# Side-chain changes in a minibinder against hydroxymyristoyl-ACP dehydratase

The target was hydroxymyristoyl-ACP dehydratase from Myxococcota.

Target sequence: MHSLLKNLPHEGPMLFLDDVEEVSWSTIRTRTTFGPDFLMVHEGAVSPLVVLELFAQSAAALMAHRQAKTDRPDVSGFLLGARKLDVHVDAFAVGDVVRTEAEEKWGAGALAQFDCRCFLGDRLVAEGAINVAAGSL

Starting binder sequence: DRFLEDVVRIVILKLRRQFKHFLTDEEIKEIEDKLREKLRKFEKSDDETVVVPIEIESDGKRFRIRLTVSKNRTIRLKFPFEA

Backbone model:
């Protein structure tokens, strides 16, 4: 497991990211396998709305990457809202592997906006725009 | 039908993540039940969109989450940022 994920505040089944495949100053790509024990499995399928959490956790991981360049014991970012969420599948199947890309488009202080995409193989299956804040309480 | 249940599940997941220090499991279940009831009424209505406020009061703090759900299967969530 990528060390960046170990520093996220998510615990056990609440952490939906299996690995960080790439990370830069403004972008991150993560991977998730929907195993049979994945928290959001219901009747052999996973709701496509799970991508909202994949987007949020991927953005949080990128924000944590940046915070690691400072001596900060702050909690990771949390979702303020989703300005857009488009999903192009009705469900994910158990065994599906998705890749989530998040790109910071704007940031000021503790606030950031991300454009996000989710892929199943080469197929774009979801896209969205989210607002995130770094902080606690 | 399935979409609205999925909305409930994702909202409850986010509450457990972002407000776990402010909410008991019982309080989360109460929110879940109320949200499910409101979305059932929305499903049966002629309205194109419903706005569901979710209010949390804990330790003298008040948080207001705003969920917007549309019949065209889109959602918007707005969580408070406490200054």
């Amino acid at each position: 497991m990528h060390s960046l994920l170990k520093n996220l505040p998510h615990e056990g089944p609440m952490l939906f990211l299996d690995d960080v495949e790439e990370v830069s100053w403004s972008t991150i790509r993560t991977r998730t396998t929907f195993g049979p024990d994945f928290l959001m499995v219901h009747e052999g399928a996973v709701s496509p709305l799970v991508v909202l959490e994949l987007f949020a956790q991927s953005a949080a991981a990128l924000m944590a990457h940046r915070q690691a360049k400072t001596d900060r014991p702050d909690v990771s970012g949390f979702l303020l809202g989703a300005r857009k969420l488009d999903v192009h599948v009705d469900a994910f199947a158990v065994g599906d592997v998705v890749r989530t890309e998040a790109e910071e488009k704007w940031g000021a202080g503790a606030l950031a906006q991300f454009d996000c995409r989710c892929f199943l193989g080469d197929r774009l299956v979801a896209e969205g725009a989210i607002n995130v804040a770094a902080g606690s309480l | 039908d399935r979409f609205l249940e999925d909305v409930v599940r994702i909202v409850i997941l986010k509450l457990r993540r972002q407000f776990k220090h402010f909410l008991t499991d019982e309080e989360i279940k109460e929110i879940e039940d109320k949200l499910r009831e409101k979305l059932r009424k929305f499903e049966k209505s002629d309205d194109e969109t419903v706005v569901v406020p979710i209010e949390i009061e804990s330790d003298g703090k008040r948080f207001r989450i705003r969920l917007t759900v549309s019949k065209n299967r889109t959602i918007r969530l707005k969580f408070p940022f406490e200054a």

All structures and binding outcomes described here were predicted by computation, and none was measured.

## 1. Q18L

Q18L, in the binder's first helix, underperformed the starting design in silico and was dropped. Neither sequence could be placed reliably on the target, so no contact explained the difference.

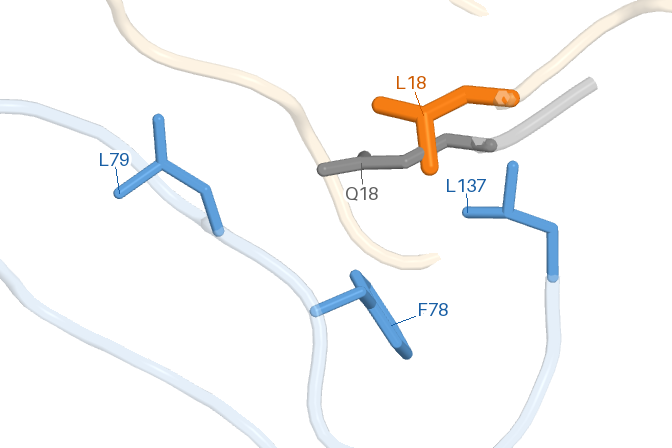
Q18L near target F78, L79 and L137, with the old side chain gray, the new one orange and target residues blue. In every panel, a dashed line is a polar contact in that particular model; the text goes by what most predictions agree on, which may be fewer bonds.

## 2. K14L

K14L outperformed the starting design by a wide margin in silico and became the current lead. The binder now took up a defined position, with this helix leucine against target L79. Replacing a charge with hydrocarbon probably let the helix settle on a nonpolar surface where lysine would be costly to bury.

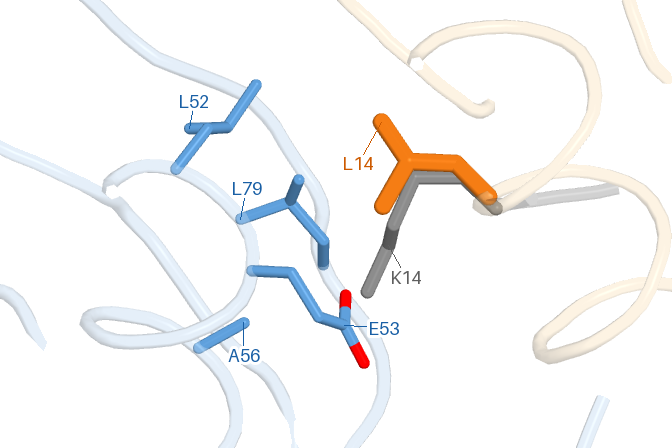
K14L with target L52, E53, A56 and L79.

## 3. F19Q, F63E and K78Q

Together, F19Q, F63E and K78Q were predicted to be harmful. Binder F19, in a loop, and F63, in the second strand, had both rested on target L137, whereas their polar replacements made no lasting contact. Binder position 78 only grazed the target with either side chain. Lost hydrophobic packing was a plausible cause, though no change was isolated.

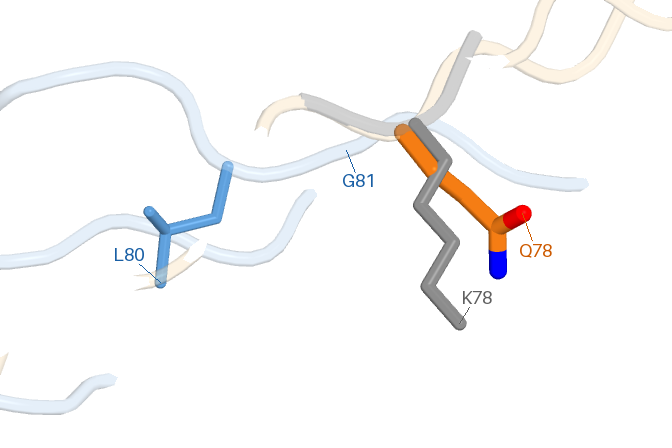
K78Q beside target L80 and G81.

## 4. R2W, D6H and K61R

The mutant carrying R2W, D6H and K61R greatly underperformed the current lead in silico. In the helix, H6 preserved the aspartate's hydrogen bond to target S47, but W2 lost the arginine's faint contacts. In the second strand, R61 lacked the lysine's hydrogen bond to the backbone of target L137. New packing by binder F81 apparently did not compensate.

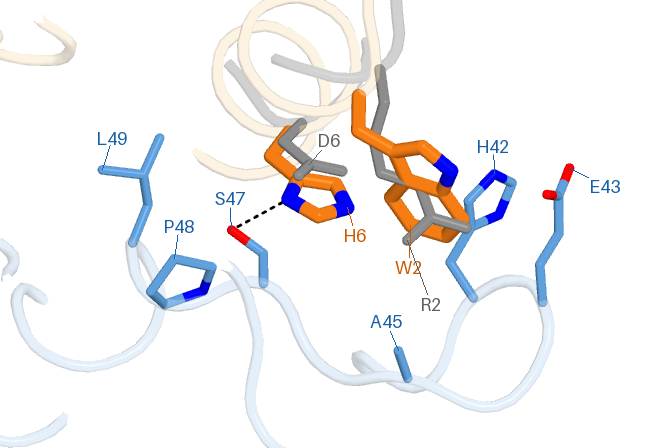
D6H and R2W with target H42, E43, A45, S47, P48 and L49.

## 5. L13F, R17K and T74S

L13F, R17K and T74S were predicted to be helpful as a set, and all were carried forward. In the helix, F13 kept the leucine's contacts with target M14, F16, M40 and E53 and also reached L39, suggesting that a ring filled this largely nonpolar patch better. Binder K17 retained the salt bridge to target E53 while leaving H10. In the third strand, S74 brushed target L85 and D86, and neighboring binder R73 gained a salt bridge to target D90. The credit could not be divided among the changes.

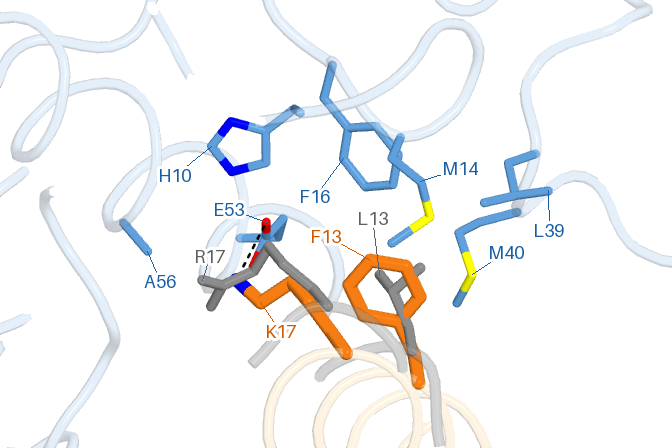
L13F and R17K with target H10, M14, F16, L39, M40 and E53.

## 6. R2S and K17G

Pairing R2S with K17G was predicted to be very harmful. Binder R2 had only skimmed the target, but K17 had lain against target M14 and paired its charge with E53. Neither replacement held a contact. Glycine, which also tends to destabilize helices, was the likelier cause, although it was not tested alone.

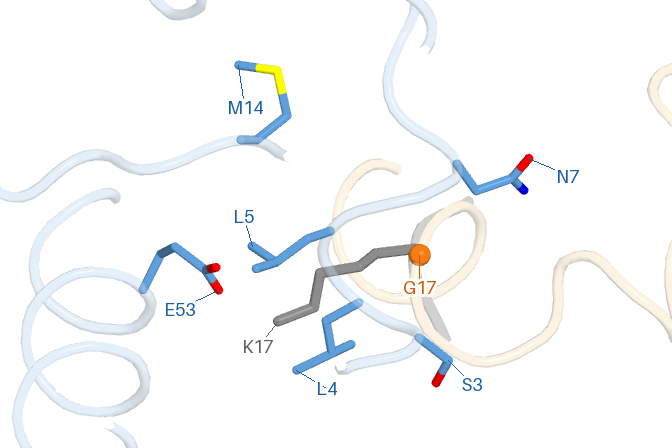
K17G with nearby target residues, including M14 and E53.

## 7. F13K

F13K underperformed severely in silico. The lysine still touched target F16 and M40 but not M14, L39 or E53, and binder K17, a helical turn away, lost its packing too. A flexible, charged chain seemed a poor substitute for a broad hydrophobic face, even with a target glutamate nearby.

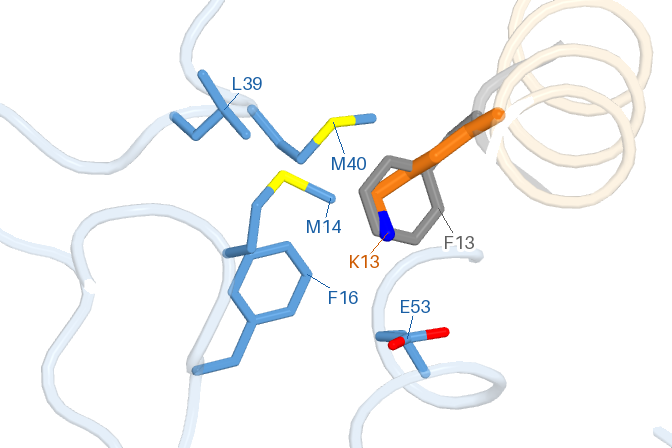
F13K with target M14, F16, L39, M40 and E53.

## 8. F19Y and L77F

With F19Y and L77F, the binder outperformed the current lead in silico and replaced it. Loop residue Y19 met target F78, whereas F19 had by then lacked a stable partner. In the third strand, F77 kept the backbone hydrogen bond to target A82 and added packing against L52, L79, G81 and A82. Binder R73 also gained a backbone hydrogen bond to target V87. Either ring, or both, might have accounted for the gain.

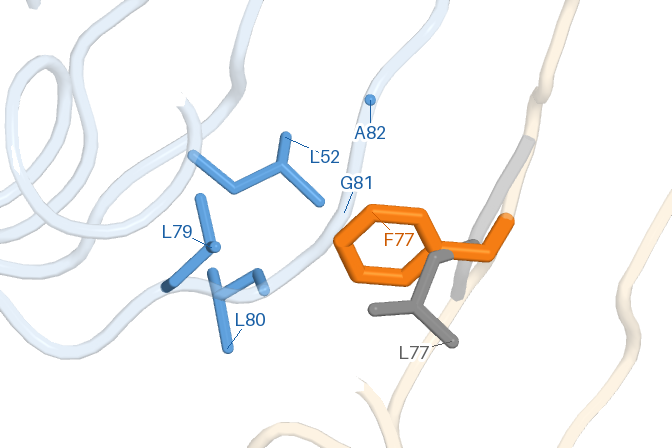
L77F with target L52, L79, L80, G81 and A82.

## 9. Q18D

On its own, Q18D was predicted to be harmful. The aspartate maintained contact with target F78 and the hydrogen bond to the L79 backbone, but no longer packed against L79, and binder Y19 slipped off target F78. A shorter, charged side chain probably suited these nonpolar surroundings less well than glutamine.

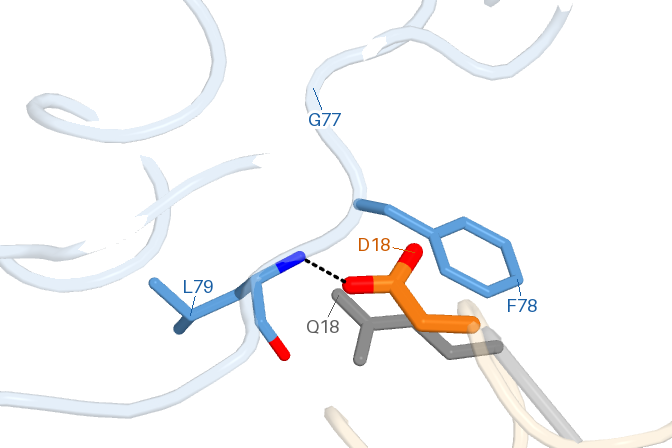
Q18D with target G77, F78 and L79.

## 10. K78E

The charge reversal K78E, in the third strand, underperformed in silico. Both side chains made only glancing contact with target L80 and G81, so local packing offered no explanation. Farther along the strand, binder R73 lost its backbone hydrogen bond to target V87, possibly reflecting a shift in strand pairing.

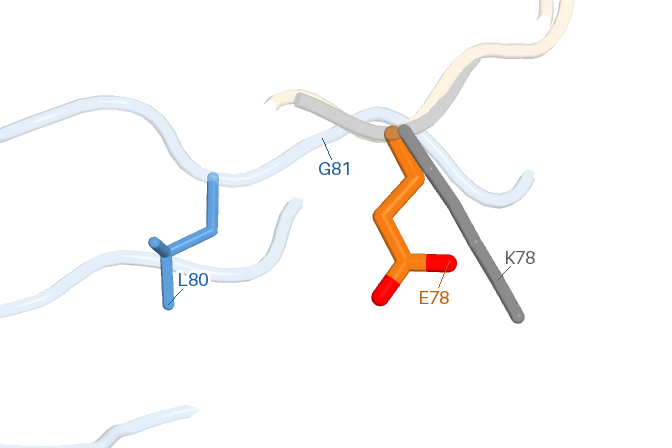
K78E beside target L80 and G81.

## 11. Q18D and F77L

Combining Q18D with the reversion F77L was predicted to be harmful. Both binder positions kept their hydrogen bonds to the target backbone but stopped packing against target L79, and L77 also gave up the ring's other packing. Since Q18D had underperformed alone, the reversion's share was uncertain.

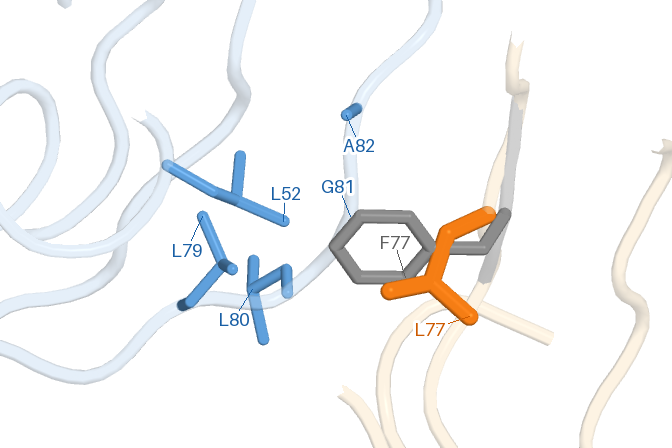
F77L with target L52, L79, L80, G81 and A82.

## 12. E55V

E55V, in the first strand, underperformed the current lead in silico. Neither residue engaged the target consistently. Binder S74 lost a hydrogen bond to target D86, so the effect may have been indirect, but the contacts gave no clear cause.

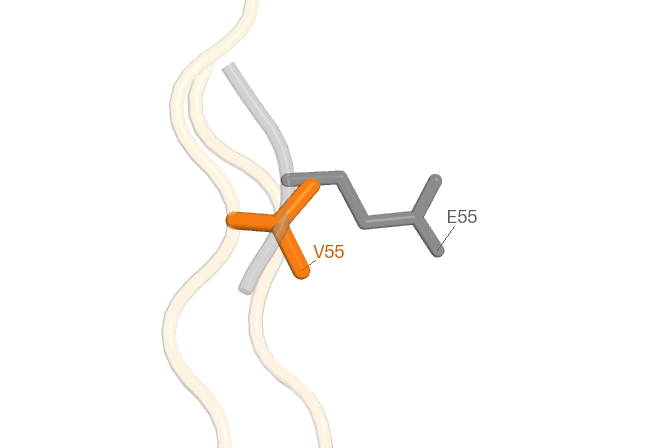
E55V, with no target residue close enough to be drawn.

## 13. Q18D, I56V and R76Q

The mutant with Q18D, I56V and R76Q underperformed heavily in silico. Binder D18 again lost packing against target L79, and in the third strand Q76 merely brushed target R83, against which the arginine had rested. Position 56, in the binder's first strand, stayed off the interface. Losses on helix and strand may have added up, although an effect of valine on the fold could not be excluded.

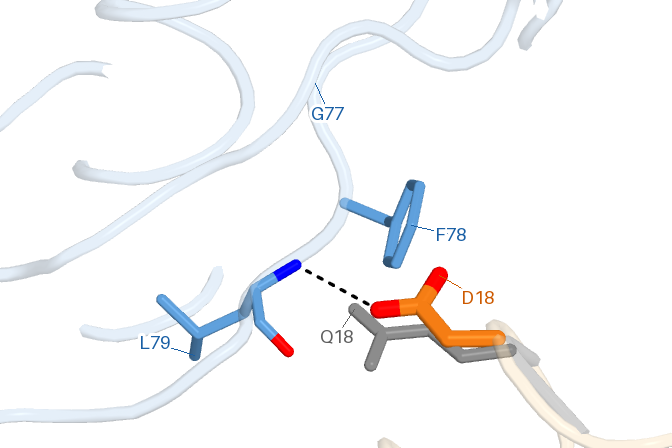
Q18D near target G77, F78 and L79.

## 14. I10W, Q18W and R73H

I10W, Q18W and R73H were jointly predicted to be very harmful. In the helix, W10 kept target L49 but lost L52, while W18 kept target F78 but lost both the packing and the hydrogen bond at L79. On the third strand, H73 lacked the arginine's salt bridge to target D90 and its backbone bond to V87. The tryptophans may have been too bulky for the helix to sit closely, since binder L14 also left target L79.

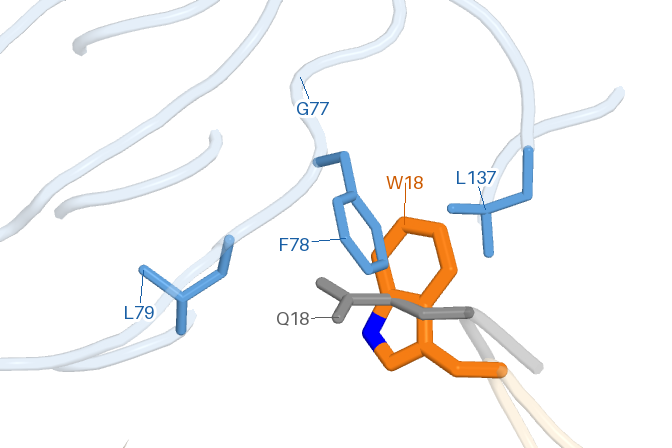
Q18W with target G77, F78, L79 and L137.

## 15. Q18D and F22V

In silico, Q18D with F22V underperformed the current lead. Binder loop position 22 had no persistent contact before or after. The losses resembled those of Q18D alone, with packing gone at target L79 and binder Y19 parted from target F78, so the aspartate could have sufficed.

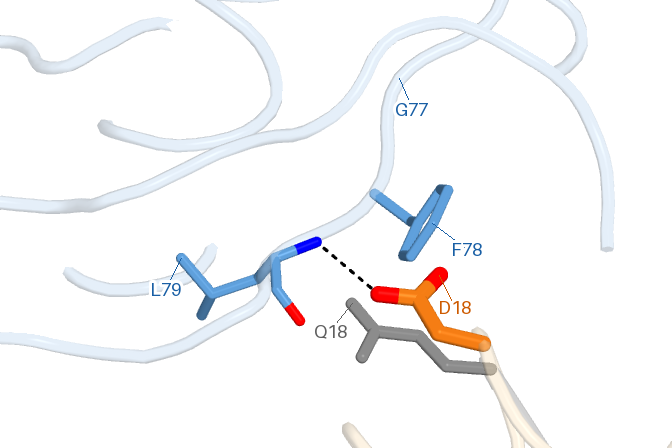
Q18D alongside target G77, F78 and L79.

## 16. R76Q

R76Q by itself was predicted to be harmful. Packing against target R83 gave way to slight contacts with A82, R83 and K84. Arginines can stack despite their like charges, and glutamine was perhaps too short to offer the same surface.

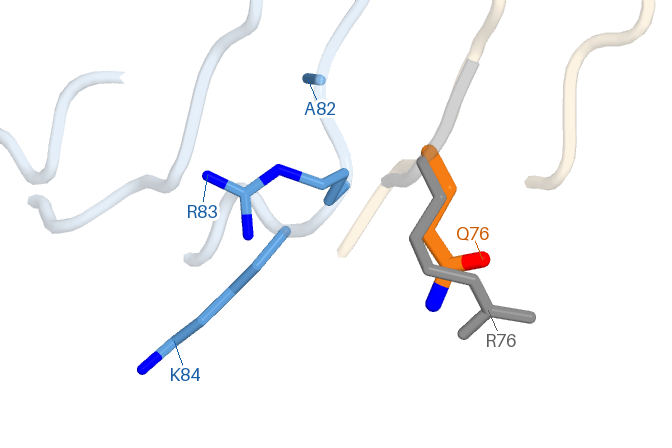
R76Q with target A82, R83 and K84.

## 17. A83N

A83N was predicted to be harmless, but it brought no gain and was not kept. The binder's last residue made no steady contact in either form, consistent with a tolerant chain end.

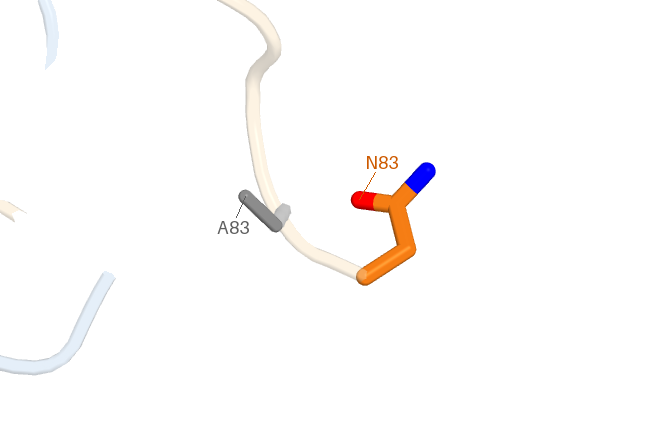
A83N, with the old binder laid onto the new pose and no target residue close enough to be drawn.

## 18. Y19R

Y19R sharply underperformed the current lead in silico. The tyrosine had leaned on target F78, whereas arginine found no stable partner. This loop position appeared to benefit from contact between aromatic rings.

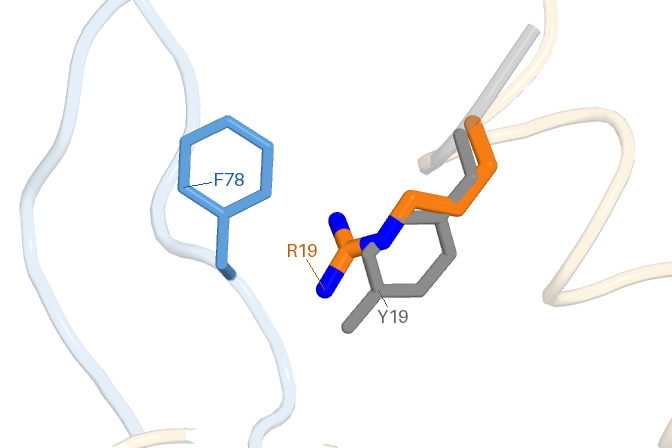
Y19R with target F78.

## 19. N72K and F77L

N72K with F77L performed about level with the current lead in silico, and neither change was adopted. Binder loop position 72 stayed clear of the target. L77 lost the ring's packing but kept the backbone bond to target A82, and binder R9 gained a hydrogen bond to target H42. Either the ring was dispensable or other adjustments offset its loss.

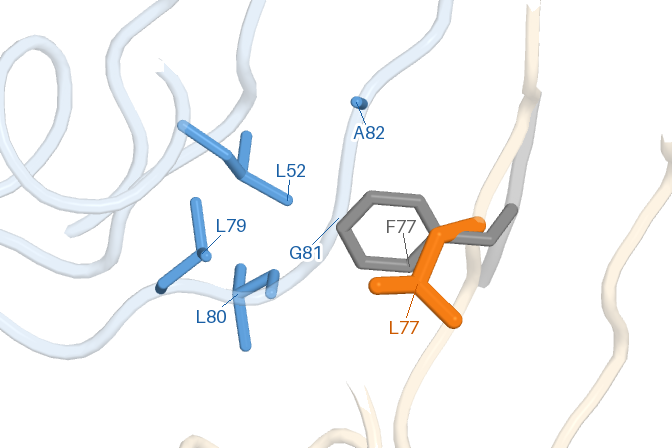
F77L near target L52, L79, L80, G81 and A82.

## The final design and what the target favored

The best design was mutant 8, which carried L13F, K14L, R17K, F19Y, T74S and L77F. It far outperformed the starting design in silico, and its interface was predicted with confidence.

Final binder sequence: DRFLEDVVRIVIFLLRKQYKHFLTDEEIKEIEDKLREKLRKFEKSDDETVVVPIEIESDGKRFRIRLTVSKNRSIRFKFPFEA

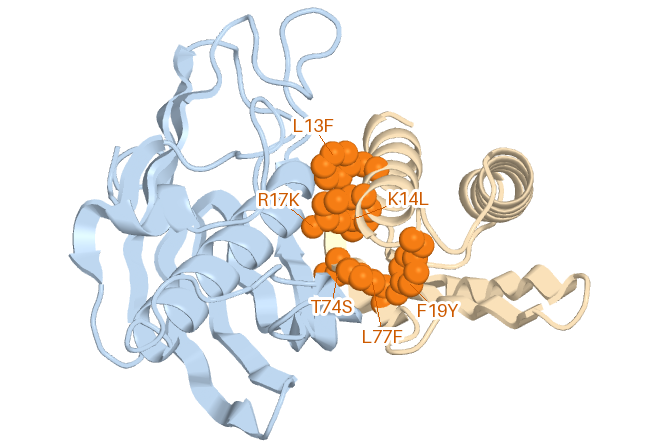
The final complex, with the target pale blue, the binder pale orange and side chains that differ from the start as orange spheres.

The predictions favored a helix with a hydrophobic face: binder F3, V7 and I10 against target L49, phenylalanine at 13 against target M14, F16 and M40, and leucine at 14 against target L79. Single changes supported positions 13 and 14 most directly. Around that face they favored a positive side chain at 17 for target E53, glutamine at 18 to pack on target L79 and bond to its backbone, and an aromatic ring at 19 for target F78.

The binder's third strand supplied the other main element, pairing its backbone at 73, 75, 77 and 79 with target V87, L85, A82 and L80. Arginine was preferred to glutamine at 76, and arginine at 73 paired with target D90. Phenylalanine at 77 added packing without a clear advantage over leucine.

The predictions argued against lysine at binder positions 13 or 14, aspartate at 18, arginine at 19 and, for less clear reasons, glutamate at 78 and valine at 55. Glycine at 17, tryptophan at 10 or 18 and histidine at 73 were also disfavored, though only in combination with other changes.